Client: My target is the ribosomal silencing factor RsfS from Campylobacterota: MQERIDNIVKILDDKKADFIETFDMQNKDYFVKFVVIATTMGERHALSLLDDLKTNLKNKGEEFLNIESSEEWTAIDLGDILIHLMSENYRQKYNIEDFLKTLNKDNKF

My starting design is an antibody Fv, numbered sequentially along each chain: VH: QVQLVQSGAEVKKPGASVKVSCKASGYTFTKYSIHWVRQAPGQGLEWMGYIFMNNGKTKYNEKFRGKATMTSDTSASTAYMELSSLRSDDTAVYYCARQPITPPGKFYWGQGTTVTVSS VL: DIVMTQSPSTLSASVGDRVTITCKASQDVYPYLAWYQQKPGKAPKLLISDADTLESGVPSRFSGSGSGTEFTLTISSLQPDDFATYFCQQSFSTPFTFGQGTKLEIK

The predicted pose of the binder on its target:
Amino acid sequence: MQERIDNIVKILDDKKADFIETFDMQNKDYFVKFVVIATTMGERHALSLLDDLKTNLKNKGEEFLNIESSEEWTAIDLGDILIHLMSENYRQKYNIEDFLKTLNKDNKF
Amino acid sequence: QVQLVQSGAEVKKPGASVKVSCKASGYTFTKYSIHWVRQAPGQGLEWMGYIFMNNGKTKYNEKFRGKATMTSDTSASTAYMELSSLRSDDTAVYYCARQPITPPGKFYWGQGTTVTVSS
Amino acid sequence: DIVMTQSPSTLSASVGDRVTITCKASQDVYPYLAWYQQKPGKAPKLLISDADTLESGVPSRFSGSGSGTEFTLTISSLQPDDFATYFCQQSFSTPFTFGQGTKLEIK
């Protein structure tokens, strides 16, 4: 797992995605094991990152189960890893980081 | 078109159990959550919990812990909720709702299942 | 638990009126707020997601605004079909919670 996450982060970083964060969800009530979030400069940048992820990760045996893309938000489902590529505006608006942290706290179980 | 179709109305005696079904279509089933929400007569809506269809993980509202059991059959695209040890105050309409995984957000609702518990 | 408080609980209005319903969250829920319309004997119908995004097929006289802890649903020109109960719901933190509802009645 960690090797796969490190590879994704390297691909995103090499193509100048900003504020790359990873979240370990393995012991949480969530549908994937890891989430990766990165900020993009715009739609063209997000599509370029997606193309690089496809090229590099498919060669390493990753399956792209679902891709949902819009001008400001691209979500990539690798089965056990979910990647969010978001504009700065959408990243601030939705604050998926804080949403995922609410799952990590488990509301005082 | 995303559709959630629930099983029909049920009339039960106190102490019985009931199992409500929720069949999803028009979406990739294993990559979403099914939520259960109840509405007692003349009351507001109460969230009961969810199940992630791809891994079977559940989270319950503490109010319903031990009362409700949520399960799934991924091959049939169907979620289930069983209510045990029924009491008259379990009389309500029970809704299933699907939450898309990306982005997290909006619920698509089933038509509801009326469960009536009376002596 | 995040408490969702709607106001008013009951609203009387006439066809053609502009109406506003408010929903206050006890904690920051970002844009993770939805507005629903419910008529007697029917499931809730989604009107607005993510605080301000109009659901496909919902009339443009409905609009949503707000973020954080305060949110509004506005009907710009009330129609006969709009008399119903309206609920807000947060989906930021479990347990996901609903406002107590606002019943919109004909004056």
């Amino acid at each position: 797992m960690q090797e796969r996450i490190d590879n994704i982060v390297k691909i995103l970083d090499d193509k100048k995605a900003d504020f790359i964060e990873t979240f370990d969800m393995q012991n949480k009530d969530y549908f994937v094991k890891f989430v990766v979030i990165a900020t993009t400069m715009g739609e063209r940048h997000a599509l370029s990152l997606l193309d690089d992820l496809k090229t590099n990760l498919k060669n390493k045996g990753e399956e792209f189960l679902n891709i949902e893309s819009s001008e400001e938000w691209t979500a990539i489902d690798l089965g056990d890893i979910l990647i969010h590529l978001m504009s700065e505006n959408y990243r601030q608006k939705y604050n998926i980081e804080d949403f995922l942290k609410t799952l990590n706290k488990d509301n005082k179980f | 078109q995303v559709q959630l179709v629930q099983s029909g109305a049920e009339v039960k005696k106190p102490g019985a159990s009931v199992k409500v079904s929720c069949k999803a279509s028009g979406y990739t089933f294993t990559k979403y959550s099914i939520h259960w929400v109840r509405q007692a007569p003349g009351q507001g809506l109460e969230w009961m919990g969810y199940i992630f269809m791809n891994n079977g993980k559940t989270k319950y509202n503490e109010k319903f812990r031990g009362k409700a059991t949520m399960t799934s059959d991924t091959s049939a695209s169907t979620a289930y909720m069983e209510l045990s040890s029924l009491r008259s105050d379990d009389t309500a309409v029970y809704y299933c709702a699907r939450q898309p995984i990306t982005p997290p957000g909006k619920f698509y609702w089933g038509q509801g299942t009326t469960v009536t518990v009376s002596s | 638990d995040i408490v969702m408080t709607q106001s008013p609980s009951t609203l009387s209005a006439s066809v053609g009126d502009r109406v506003t319903i408010t929903c206050k969250a006890s904690q920051d829920v970002y844009p993770y707020l939805a507005w629903y319309q419910q008529k007697p004997g029917k499931a809730p119908k989604l009107l607005i997601s993510d605080a301000d995004t109009l659901e496909s097929g919902v009339p443009s006289r409905f609009s949503g605004s707000g973020s954080g802890t305060e949110f509004t649903l506005t009907i710009s020109s009330l129609q006969p079909d709009d008399f119903a109960t309206y609920f807000c719901q947060q989906s930021f933190s479990t347990p996901f919670t609903f406002g107590q509802g606002t019943k919109l009645e004909i004056k």

How does it sit?

Consultant: The heavy chain's CDR-H2 lies along the target's K28–F31 loop, while CDR-H3 reaches target F31, E68 and F99. The light chain meets the target's mostly helical stretch from K93 to T102. Every structure and outcome here is computed, with no laboratory measurement behind it.

Client: Light-chain P31, in CDR-L1, rests against target K93 and Y94. Would P31Y help or hurt the interaction?

Consultant: Neither, really, in the prediction. Tyrosine keeps the contact with K93 but loses Y94, so the larger ring appears to add nothing useful.

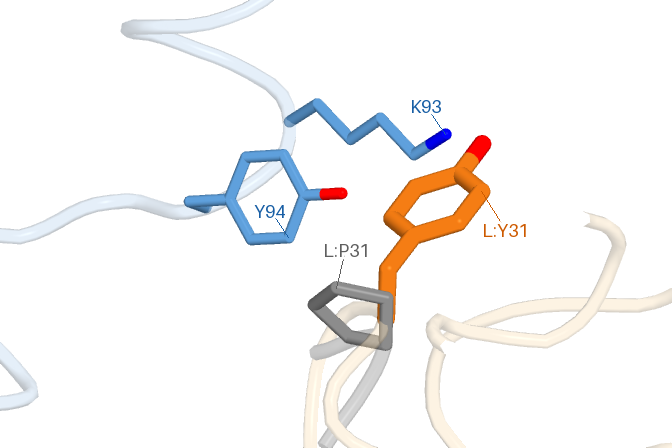
Light-chain P31Y, with the old side chain gray, the new one orange, and target K93 and Y94 blue. Only one of the repeated predictions is pictured each time, with dashes for its possible hydrogen bonds; the discussion ignores those that don't recur across predictions.

Client: Heavy-chain K57, in CDR-H2, hydrogen-bonds to the backbone of target K28. Say what K57E does to the interaction.

Consultant: It is predicted to loosen it. Glutamate forms a salt bridge with target K108 but sits near the negative D29. The pose shifts, and heavy-chain N54 and N55 lose their hydrogen bonds to the target loop. Charge repulsion is a plausible cause.

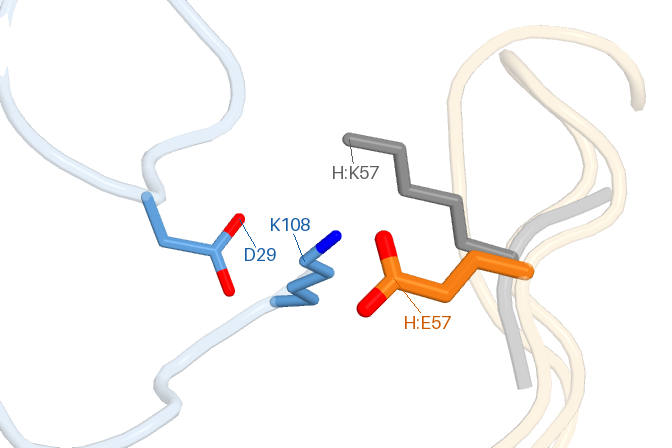
Heavy-chain K57E near target D29 and K108, with the old binder laid onto the new pose.

Client: Heavy-chain F52, also in CDR-H2, lies against target D29, Y30 and F31. I'm deciding whether to order F52Y. Does it bind better or worse than the baseline?

Consultant: Neither; predicted binding is about the same. Tyrosine touches the same residues, suggesting that the shared aromatic ring does the work.

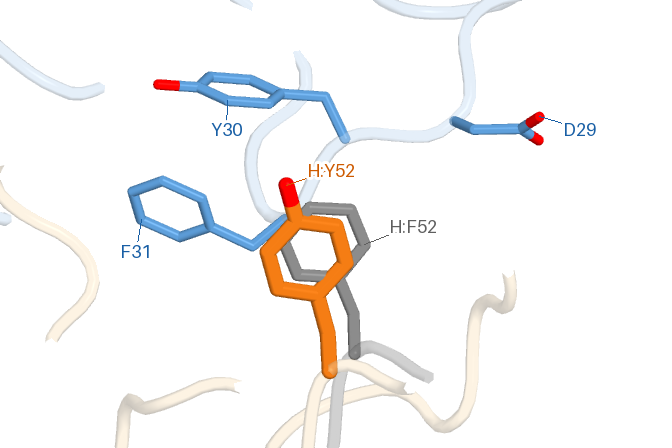
Heavy-chain F52Y beside target D29, Y30 and F31.

Client: Heavy-chain P104, in CDR-H3, touches target F99. Up, down or flat: how does P104S affect binding?

Consultant: Flat, as modelled. Serine finds no stable partner, but heavy-chain I101 picks up target E68 and A75, and heavy-chain P103 reaches target I96. Those gains may offset the loss.

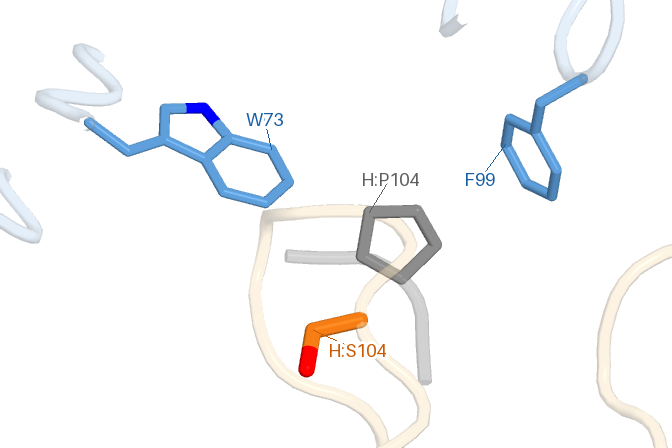
Heavy-chain P104S with target W73 and F99.

Client: Light-chain D50, in CDR-L2, sits against target Y94 and hydrogen-bonds to it. Which binds more tightly, D50S or the baseline?

Consultant: Neither; their predictions look equivalent. Serine preserves both contacts, so a negative charge seems unnecessary here.

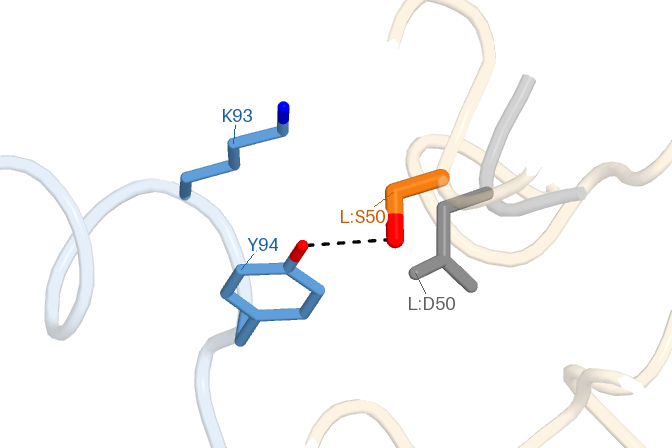
Light-chain D50S beside target K93 and Y94.

Client: Would you expect light-chain D50K, reversing that charge beside target Y94, to loosen the hold?

Consultant: No, the predicted hold is unchanged. Lysine still touches Y94 without the hydrogen bond. The pose shifts, trading CDR-H2 contacts for CDR-H1 contacts, which may compensate.

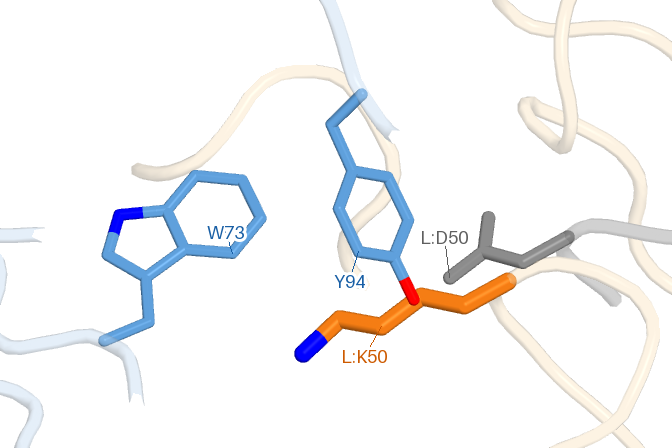
Light-chain D50K with target W73 and Y94.

Client: Light-chain Y32, in CDR-L1, leans on target Y94 and hydrogen-bonds to its backbone. Would Y32R help or hurt?

Consultant: Hurt, and badly, according to the prediction. No reliable pose emerges, so I can't describe new contacts. A flexible, charged arginine probably cannot replace the ring's fit against Y94.

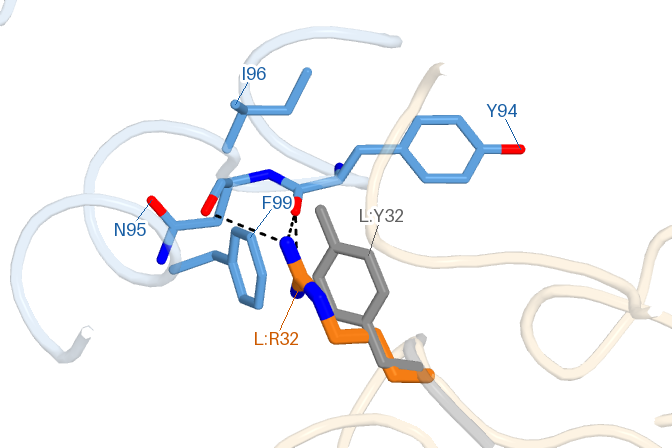
Light-chain Y32R with target Y94, N95, I96 and F99.

Client: Heavy-chain K31, in CDR-H1, makes a salt bridge with target D77 and a hydrogen bond to the backbone of target G79. What does K31T do to the interaction?

Consultant: It tightens the predicted interaction greatly and becomes the baseline. Threonine settles against target N66. Heavy-chain Y32 gains contact with target Y30 and F31, and heavy-chain R98 forms a salt bridge with target E68. The shorter side chain may let these neighbours seat better, outweighing the lost bonds.

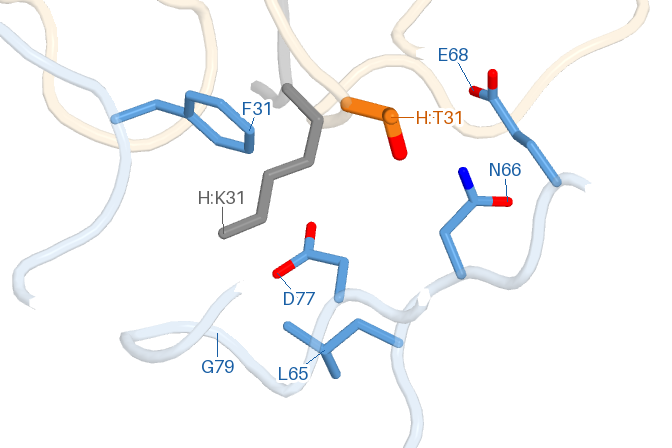
Heavy-chain K31T with target F31, L65, N66, E68, D77 and G79.

Client: On that baseline, heavy-chain P103 in CDR-H3 only grazes target Y94. If I order P103R, should I expect better or worse binding?

Consultant: Worse; predicted binding drops. Arginine forms a salt bridge with target E68, hydrogen-bonds to S70 and the W73 backbone, and rests on W73. But heavy-chain R98 loses its own bridge to E68, and heavy-chain Y32 leaves target Y30 and F31. The new contacts seem to displace more useful ones.

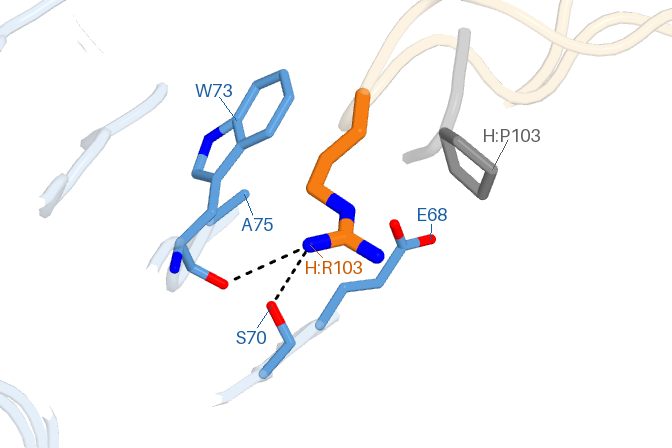
Heavy-chain P103R with target E68, S70, W73 and A75, the old binder laid onto the new pose.

Client: Heavy-chain P104 now nestles against target W73 and Y94. Does P104L send binding up, down or flat?

Consultant: Down sharply, in the prediction. Leucine keeps only W73, and heavy-chain T31 and Y32 lose their packing on the target. Since serine is tolerated, bulk is a likelier problem than losing proline, though that trial uses the earlier baseline.

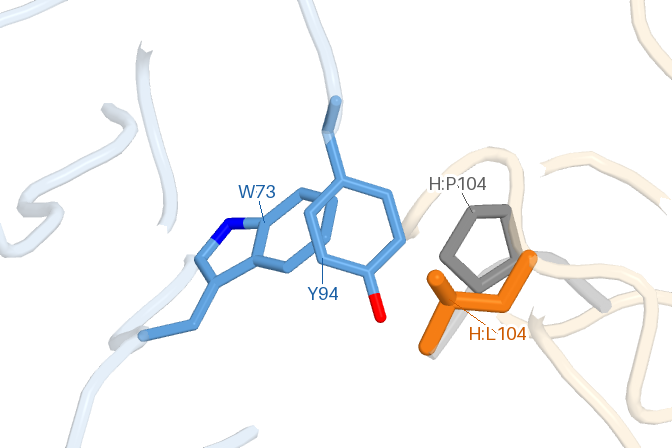
Heavy-chain P104L beside target W73 and Y94.

Client: Heavy-chain I101, in CDR-H3, contacts target F31, E68, A75 and L82, and its backbone hydrogen-bonds to E68. Compare I101A with the baseline: which binds more tightly?

Consultant: The baseline, by a wide predicted margin. Alanine makes no lasting contact, and the CDR-H1 packing goes too. A methyl group is probably too small to fill this largely hydrophobic patch.

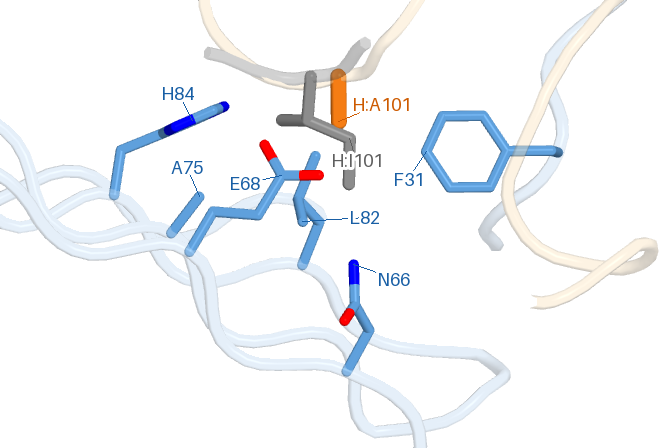
Heavy-chain I101A among target F31, E68, A75 and L82.

Client: Light-chain F92, in CDR-L3, covers target D98, F99 and T102. Would you expect F92Y to loosen the hold?

Consultant: No, the computed hold is about the same. Yet tyrosine only brushes D98, and light-chain Y30 moves from target N95 and D98 to K93. The contacts don't explain why this costs so little.

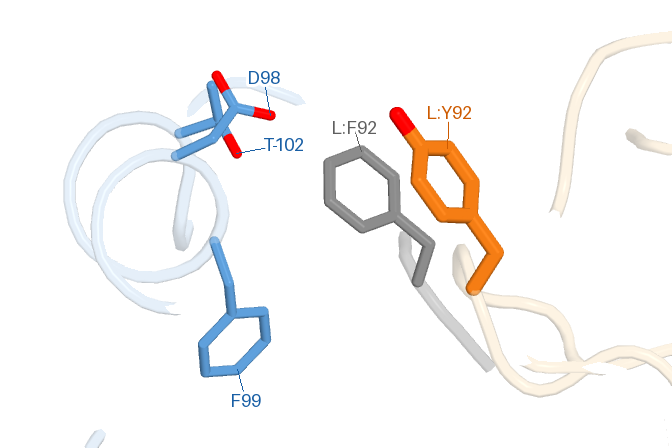
Light-chain F92Y with target D98, F99 and T102.

Client: Heavy-chain F52 now rests on target Y30 and F31. Would F52P help or hurt?

Consultant: It is predicted to hurt a great deal. Proline has no consistent contact, and target E68 loses both its salt bridge with heavy-chain R98 and its hydrogen bond with heavy-chain I101. Removing the aromatic ring likely matters, and proline may also distort the loop.

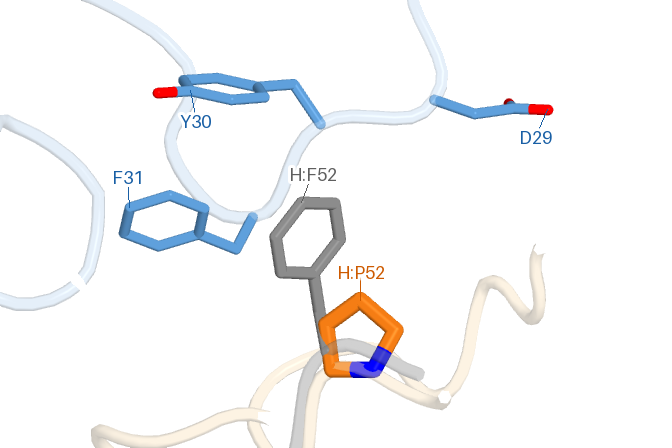
Heavy-chain F52P beside target D29, Y30 and F31.

Client: Light-chain P31 still touches target K93 and Y94. Say what P31A does to the interaction.

Consultant: It tightens the modelled interaction and joins heavy-chain K31T in the baseline. Alanine stays against K93 and adds a backbone-to-backbone hydrogen bond with it. Replacing proline frees a backbone NH and relaxes the loop. Tyrosine should do that too, yet brings no gain on the starting design, so small size may also matter.

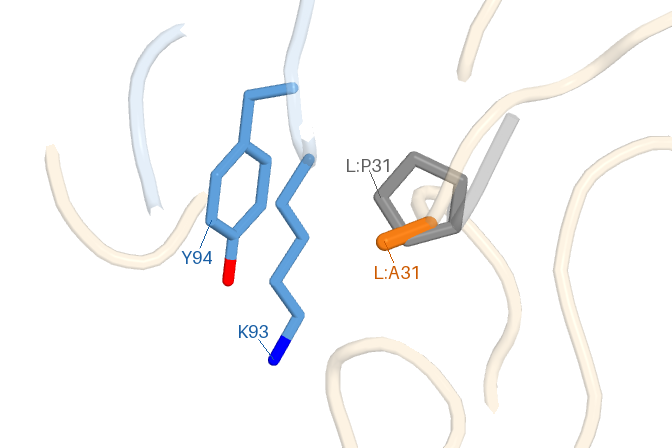
Light-chain P31A beside target K93 and Y94.

Client: Heavy-chain I101 retains its contacts with target F31, E68, A75 and L82. I'm weighing an order for I101A on this baseline. Better or worse?

Consultant: Much worse; predicted binding drops steeply again. Alanine reaches only F31, and heavy-chain Y32 comes off target Y30 and F31. New hydrogen bonds from heavy-chain K57 and T102 apparently cannot replace the lost packing.

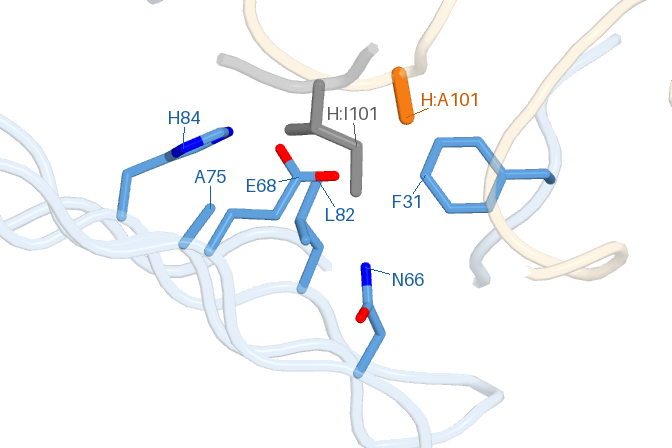
Heavy-chain I101A with target F31, E68, A75 and L82.

Client: Heavy-chain P103 now skims target W73 and Y94. Up, down or flat for P103R here?

Consultant: Down, as computed. Arginine lies against W73, this time without a salt bridge. Heavy-chain I101 loses its hydrogen bond to target E68, and heavy-chain Y32 loses target Y30. Both trials suggest that arginine unsettles the surrounding fit, whether or not it competes for E68.

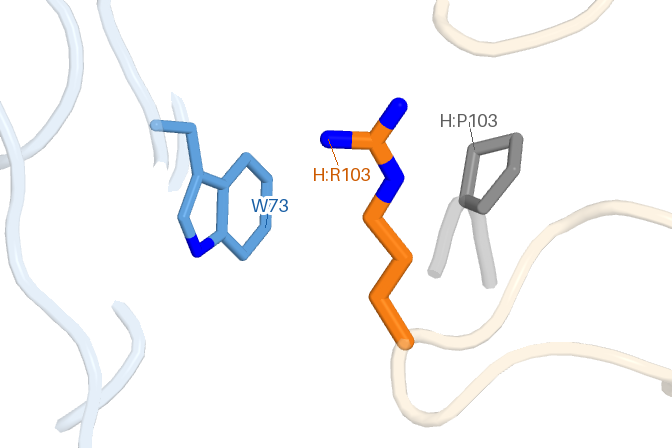
Heavy-chain P103R beside target W73, with the old binder laid onto the new pose.

Client: Heavy-chain F52 still meets target Y30 and F31. Which binds more tightly, F52L or the baseline?

Consultant: The baseline does, in the prediction. Leucine holds Y30 but loses F31, and heavy-chain K57 slips off target D29. With tyrosine tolerated and proline very costly, the position seems to want an aromatic ring, for which leucine is only a partial substitute.

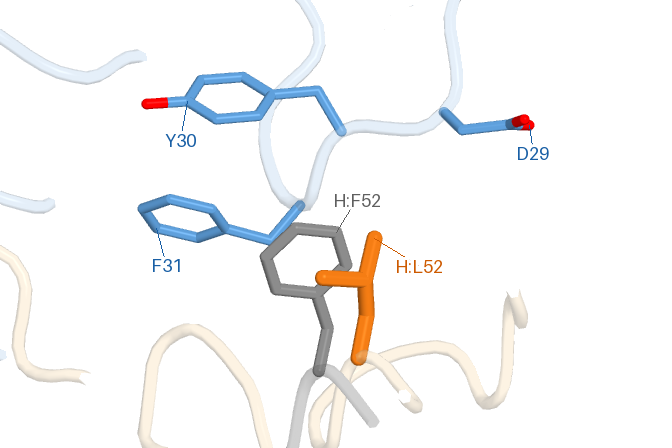
Heavy-chain F52L with target D29, Y30 and F31.

Client: Heavy-chain P104 remains against target W73 and Y94. Would you expect P104L to loosen this baseline's hold?

Consultant: Yes, the predicted hold loosens greatly. Leucine loses Y94 and scarcely reaches W73, while heavy-chain Y32 loses target Y30. Again, the larger side chain seems to fit poorly against these rings.

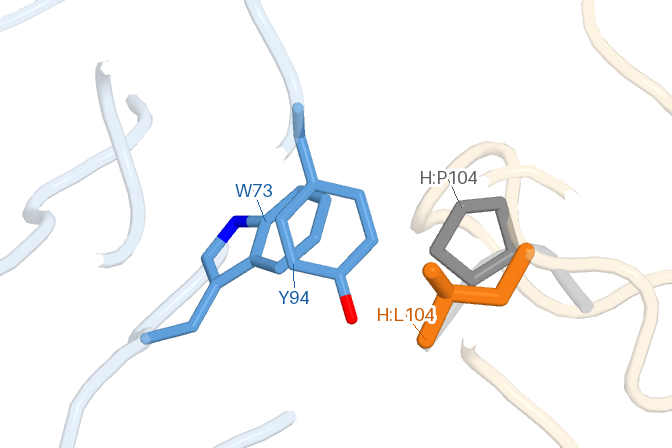
Heavy-chain P104L with target W73 and Y94.

Client: Which design comes out best overall?

Consultant: Heavy-chain K31T + light-chain P31A, which has a confidently modelled interface and is predicted to bind far better than the start: VH: QVQLVQSGAEVKKPGASVKVSCKASGYTFTTYSIHWVRQAPGQGLEWMGYIFMNNGKTKYNEKFRGKATMTSDTSASTAYMELSSLRSDDTAVYYCARQPITPPGKFYWGQGTTVTVSS VL: DIVMTQSPSTLSASVGDRVTITCKASQDVYAYLAWYQQKPGKAPKLLISDADTLESGVPSRFSGSGSGTEFTLTISSLQPDDFATYFCQQSFSTPFTFGQGTKLEIK

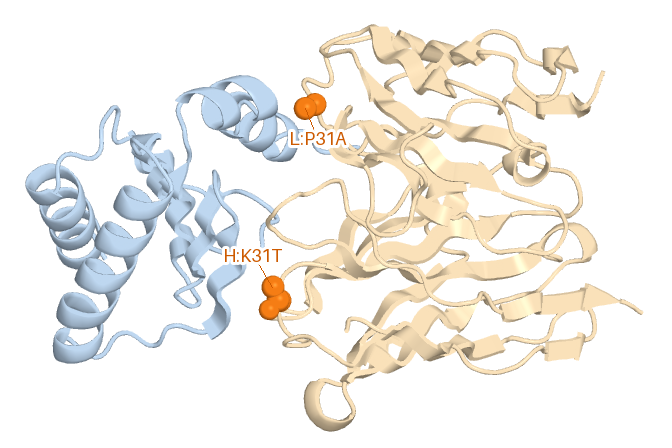
The whole final complex, target pale blue and binder pale orange, with heavy-chain K31T + light-chain P31A as orange spheres.

Client: So what does this target want from a binder?

Consultant: The predictions favor a substantial hydrophobic side chain at heavy-chain 101, with isoleucine against target F31, A75 and L82. They also favor aromatic rings at heavy-chain 52, against target Y30 and F31, and at light-chain 32, where tyrosine meets target Y94.

Small residues do best at position 31 of both chains. Heavy-chain threonine comes with better packing by heavy-chain Y32 and a salt bridge from heavy-chain R98 to target E68, while light-chain alanine allows a backbone hydrogen bond to target K93. Light-chain 50 tolerates serine or lysine, and light-chain 92 accepts tyrosine.

In the heavy chain, the predictions argue against glutamate at 57 near target D29, leucine or proline at 52, alanine at 101, arginine at 103 and leucine at 104. In the light chain, they argue against arginine at 32. Overall, they favor preserving the packing around target F31 and Y94 over adding polar contacts at its expense.